# Shaping a minibinder against a nucleotidyltransferase domain

A tyrosine projects from one helix of our target, offering a binder both a broad ring to lean on and a hydroxyl for hydrogen bonding. The target is a nucleotidyltransferase domain-containing protein from a Deltaproteobacteria bacterium.

Target sequence: MSLTAQEQKAVQAFKESLQKYCGKNLMELRLFGSRARGEGHEESDVDILVLLQNASSKDRNFIYGLPADIFLEYEINVSPLVMSQEKFQELKDRERLLAKEIERDGVKL

Starting minibinder, 88 residues: MKKEIMNLLLKILRIEKKEEEKKGDFSKLKSSITYKALKKLMSVFQQYNNGEMSIEEVVKELSNIGDEEEYKFVVKFLKIILKELAKN

That tyrosine is Y64. The binder's third helix runs past it, while the first and second gather near target F71 and L72. Target D69, E73 and E75 add negative charge nearby.

Every structure and binding outcome here comes from computation, with nothing measured. Each step makes substitutions in the reference, the best binder so far.

## Step 1: F26M and E52N

With F26M and E52N, predicted affinity is about unchanged, so the start remains the reference. Methionine still touches target L72. Binder N52 gives up a salt bridge to target R60 but gains a hydrogen bond to the V82 backbone, which may compensate.

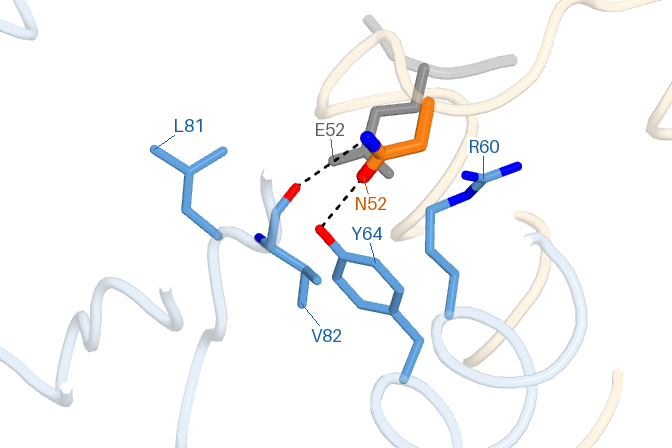
E52N, with the old side chain gray, the new one orange, and target R60, Y64, L81 and V82 blue. Throughout, dashed lines are the polar contacts of just the one model drawn; the text goes by what most predictions agree on, which may be fewer bonds.

## Step 2: L10F, F26W and Q46F

The design carrying L10F, F26W and Q46F is predicted to bind better and becomes the reference. Binder F10 now reaches target P67, and W26 reaches target E73. Binder F46 trades glutamine's hydrogen bonds for packing across target Y64, P67, S79 and P80. The larger rings plausibly bury more surface, though none can be credited alone.

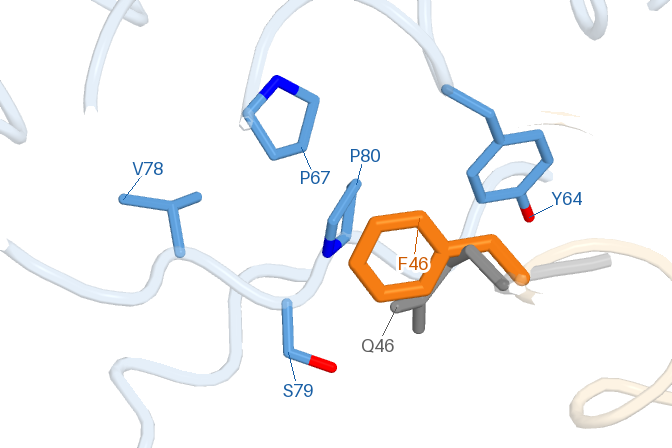
Q46F beside target Y64, P67, V78, S79 and P80.

## Step 3: L29V, K39R and E61D

L29V, K39R and E61D decrease predicted affinity and are dropped. Binder V29 still meets target L72, R39 keeps the salt bridge to target D69, and binder position 61 was marginal already. Binder W26 loses target E73, but the contacts offer no clear explanation.

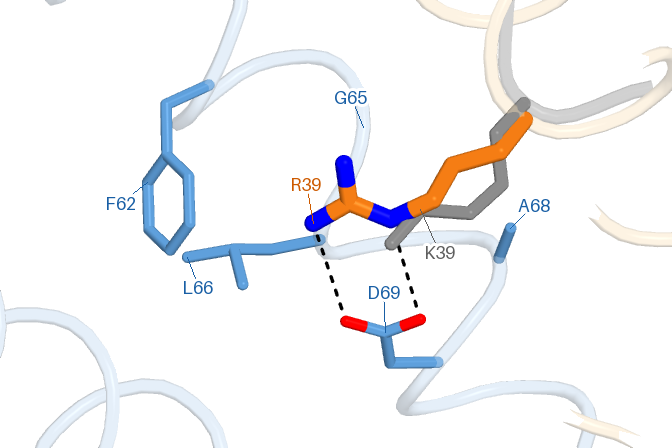
K39R near target G65, A68 and D69.

## Step 4: L13M, R14F and N50V

Together, L13M, R14F and N50V are predicted to be damaging. Binder M13 loses target L72, and F14 cannot form arginine's salt bridge with target E75. Valine removes binder N50's hydrogen bonds to target Y64 and the P80 backbone. Any of these losses could contribute, and the reference stands.

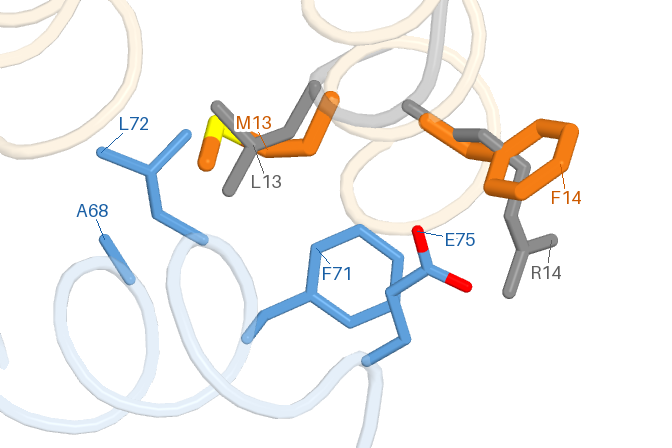
L13M and R14F with target A68, F71, L72 and E75.

## Step 5: K17S and F46Y

After K17S and F46Y, the design is predicted to bind worse and is set aside. Binder Y46 keeps the ring's packing and adds a hydrogen bond to the target's V78 backbone. The likelier cost is the short serine, which loses lysine's links to target E75 and the L72 backbone.

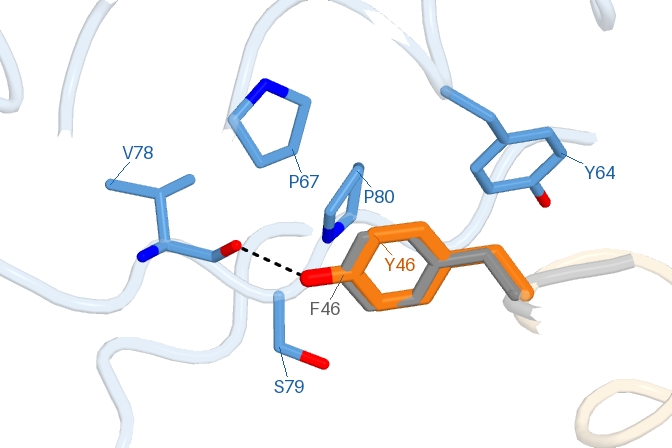
F46Y among target Y64, P67, V78, S79 and P80.

## Step 6: F10A and Q47R

F10A and Q47R bring a large decrease in predicted affinity, and neither is kept. Binder R47 preserves glutamine's contacts with target N61 and Y64. Binder A10 retains target F71 but loses P67 and N77, suggesting that the missing ring leaves this patch poorly filled.

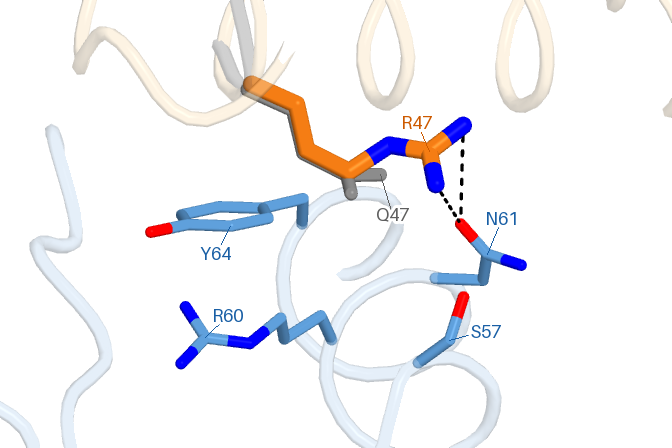
Q47R alongside target S57, R60, N61 and Y64.

## Step 7: F10V, L13M and L29Y

The combination of F10V, L13M and L29Y is predicted to bind worse, leaving the reference in place. Binder Y29 stays against target L72. However, valine falls short of target P67 and N77, and methionine again loses target L72. Looser packing along the binder's first helix is a reasonable interpretation.

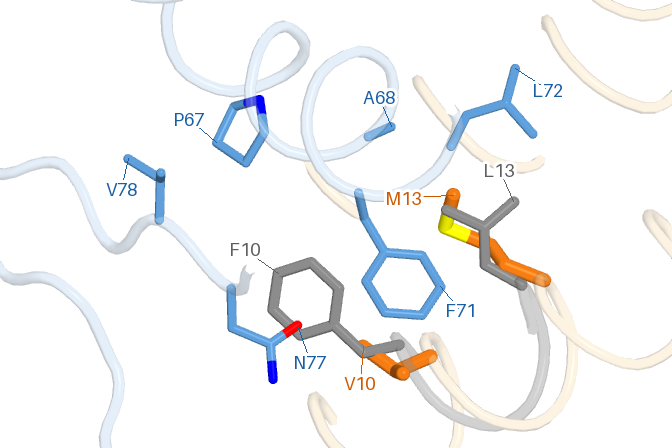
L13M and F10V facing target P67, A68, F71, L72 and N77.

## Step 8: L13M, L29W and M42F

With L13M, L29W and M42F, predicted affinity decreases, so none carries forward. The new rings keep their predecessors' partners, while binder M13 loses target L72 and F10 loses target P67. L13M is a recurring suspect, perhaps because an unbranched chain fits less snugly, but it has always had company.

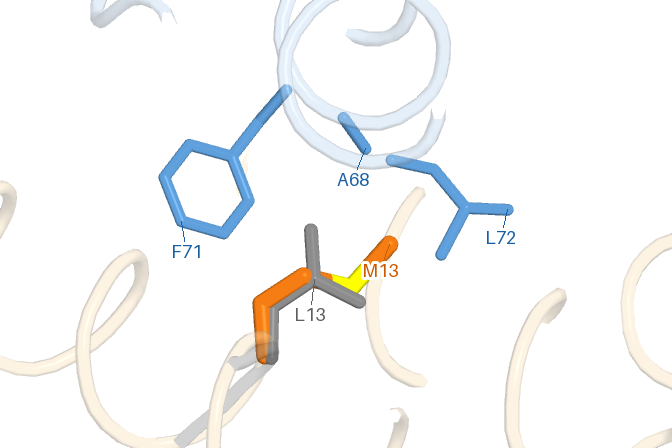
L13M next to target A68, F71 and L72.

## Step 9: K17A, K39T and E52R

K17A, K39T and E52R are predicted to be severely damaging and are discarded. They remove salt bridges to target E75, D69 and R60, respectively. Binder R52 also leaves target Y64, possibly repelled by the positive R60. Losing charge pairing across the whole site probably explains the size of the drop.

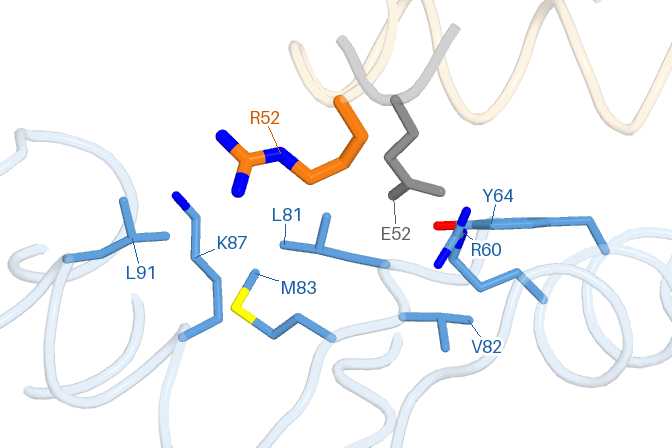
E52R with target R60, Y64, M83 and K87.

## Step 10: Y35K and N50S

Given Y35K and N50S, the design is predicted to bind far worse, and the reference holds. Binder K35 keeps target L72 but loses tyrosine's packing and hydrogen bonds at A68 and D69. Binder S50 only grazes target Y64 and L81. New polar contacts from the binder's first helix apparently cannot make up the difference.

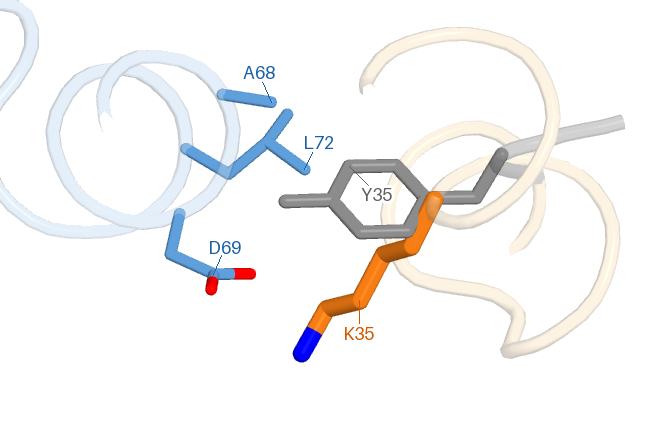
Y35K beside target A68, D69 and L72.

## Step 11: L13I and K30G

L13I and K30G are predicted to be tolerated, without displacing the reference. Unlike methionine, the branched isoleucine maintains contact with target A68, F71 and L72. Glycine nearly abandons target L72, suggesting that binder K30's packing there is dispensable.

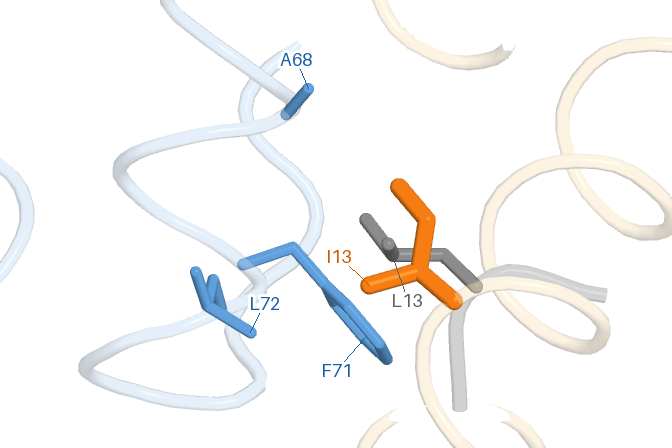
L13I near target A68, F71 and L72.

## Step 12: L29A and K39A

Trimming side chains with L29A and K39A decreases predicted affinity, so both are dropped. Binder A29 hardly reaches target L72, and A39 cannot pair with target D69. Lost nonpolar cover, lost charge pairing or both may be responsible.

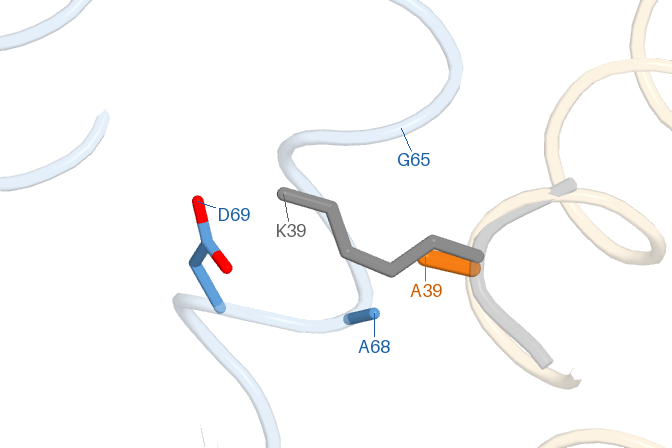
K39A opposite target G65, A68 and D69.

## Step 13: F10H and S43T

The F10H and S43T variant is predicted to bind worse and is not retained. Histidine gains a hydrogen bond to target N77 but loses P67, as alanine and valine did. Threonine loses serine's hydrogen bond to the target's N61 backbone, so the smaller, more polar ring may be only part of the cost.

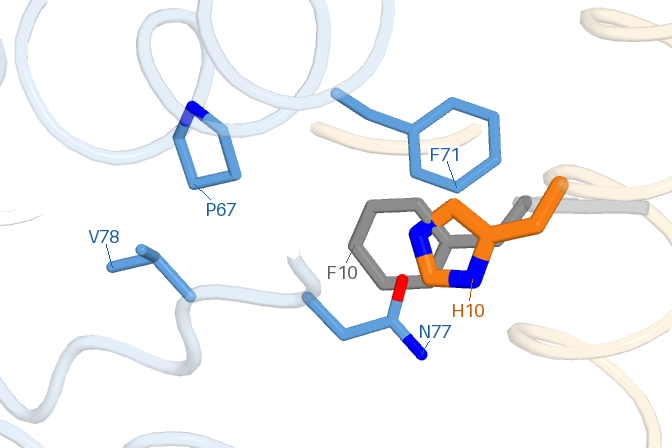
F10H among target P67, F71, N77 and V78.

## Step 14: L13I and Y35F

With L13I and Y35F, predicted affinity increases, giving a new reference. Binder F35 lies against target A68, D69 and L72 without tyrosine's hydrogen bonds. Binder K3 and K30 gain salt bridges to target D45 and E73.

Isoleucine keeps leucine's partners. Perhaps the tyrosine hydroxyl never repaid the cost of leaving water, but L13I's earlier neutral result included K30G, so the credit stays shared.

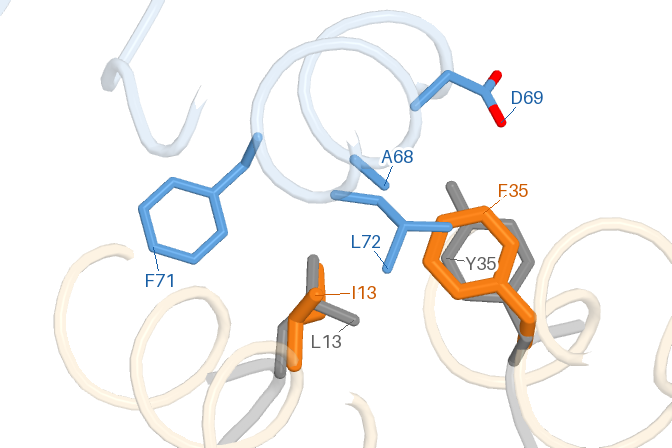
Y35F and L13I with target A68, D69, F71 and L72.

## Step 15: R14E and M42A

R14E and M42A leave predicted affinity about level, and the reference stays. Binder E14 puts a negative charge near target E75, while A42 gives up packing against target P67 and A68. Both look costly, so the result suggests that neither original side chain is essential.

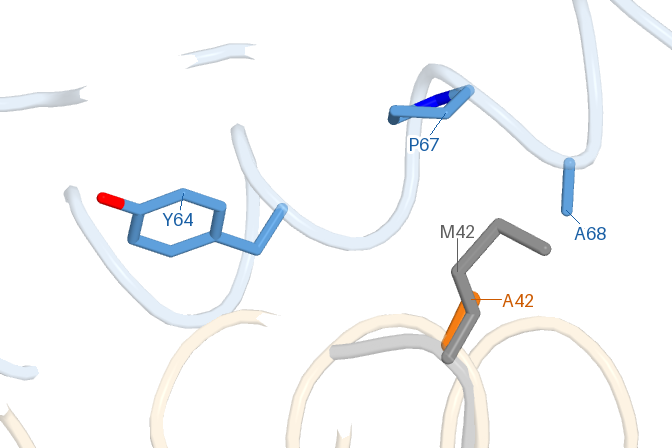
M42A near target Y64, P67 and A68.

## Step 16: F35L and Q47N

The pair F35L and Q47N is predicted to be tolerated but is not adopted. Leucine only brushes the patch that phenylalanine covered. Binder N47 hydrogen-bonds to target R60 and N61, and binder L29 and K39 gain packing, which may offset the missing ring.

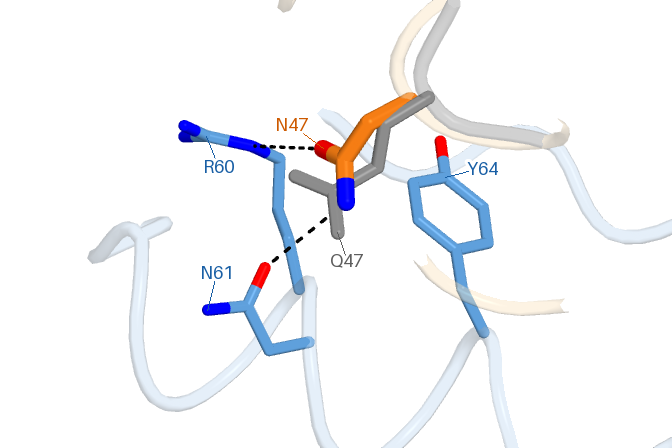
Q47N beside target R60, N61 and Y64.

## Step 17: K30R and E52D

With K30R and E52D, the design is predicted to bind about as well, so the reference is unchanged. Arginine preserves the salt bridge to target E73. The shorter aspartate still touches target R60 but loses that salt bridge and its hold on Y64, implying that those exact interactions are optional.

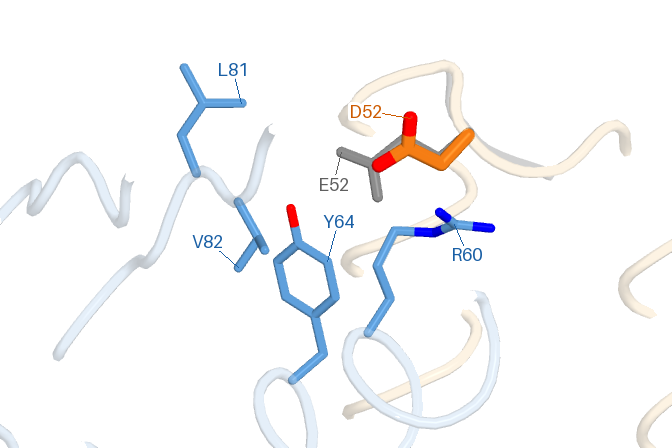
E52D alongside target R60, Y64, L81 and V82.

## Step 18: I13F and K17R

I13F and K17R sharply decrease predicted affinity and are rejected. Both larger residues keep their partners, but binder F10 loses target P67, and binder R14 and K30 lose salt bridges to target E75 and E73. The extra bulk may disturb how neighboring side chains sit.

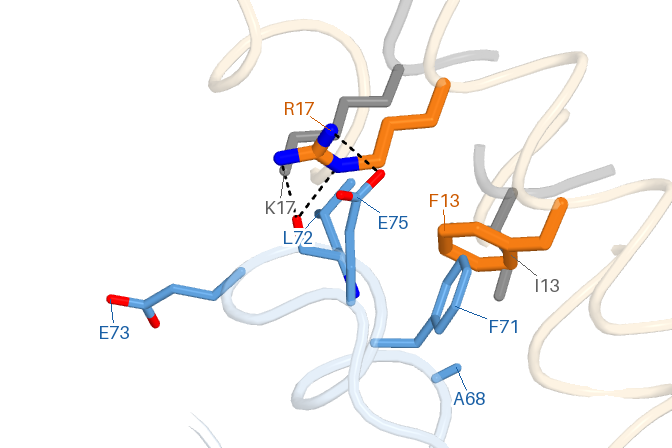
K17R and I13F facing target A68, F71, L72, E73 and E75.

## Step 19: R14L and K39R

R14L and K39R are predicted to be neutral and are not carried forward. Binder L14 rests against target F71 and E75 without a salt bridge, again suggesting that charge is optional here. Binder R39 keeps the pairing with target D69, hinting that the other substitutions mattered more in step 3.

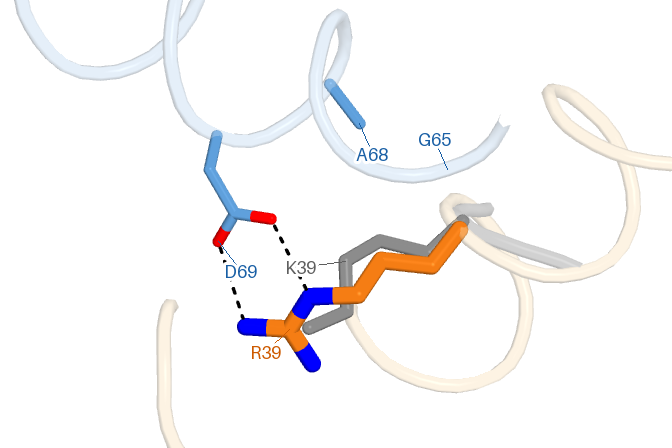
K39R with target G65, A68 and D69.

## What this target wants from a binder

The best design comes from step 14. It carries L10F, L13I, F26W, Y35F and Q46F, has a confidently modelled interface, and is predicted to bind far better than the start.

Final sequence: MKKEIMNLLFKIIRIEKKEEEKKGDWSKLKSSITFKALKKLMSVFFQYNNGEMSIEEVVKELSNIGDEEEYKFVVKFLKIILKELAKN

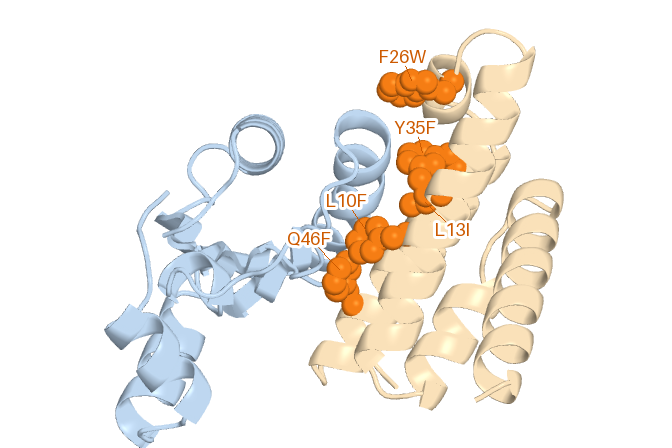
The final complex, with the target pale blue, the binder pale orange, and side chains that differ from the start as orange spheres.

The predictions favor broad nonpolar cover of the target helix, although grouped substitutions make each position's role an inference. Phenylalanine at binder position 10 spans target P67, F71 and N77. Rings at binder positions 46 and 26 cover target Y64 and L72, respectively. Binder position 35 suits phenylalanine, with leucine tolerated, and position 13 suits isoleucine or leucine.

Around that core, the predictions favor binder K17 facing target E75 and a positive residue at binder position 39 facing target D69. They also favor keeping binder S43 and N50, which hydrogen-bond to target N61 and Y64. Binder positions 14, 30 and 42 appear more forgiving, and 52 accepts glutamate, aspartate or asparagine.

The binder changes to avoid are those that accompany lower predicted affinity: a smaller residue at 10 or 50, methionine or phenylalanine at 13, replacing K17, shortening 29 or 39, and a positive charge at 35 or 52.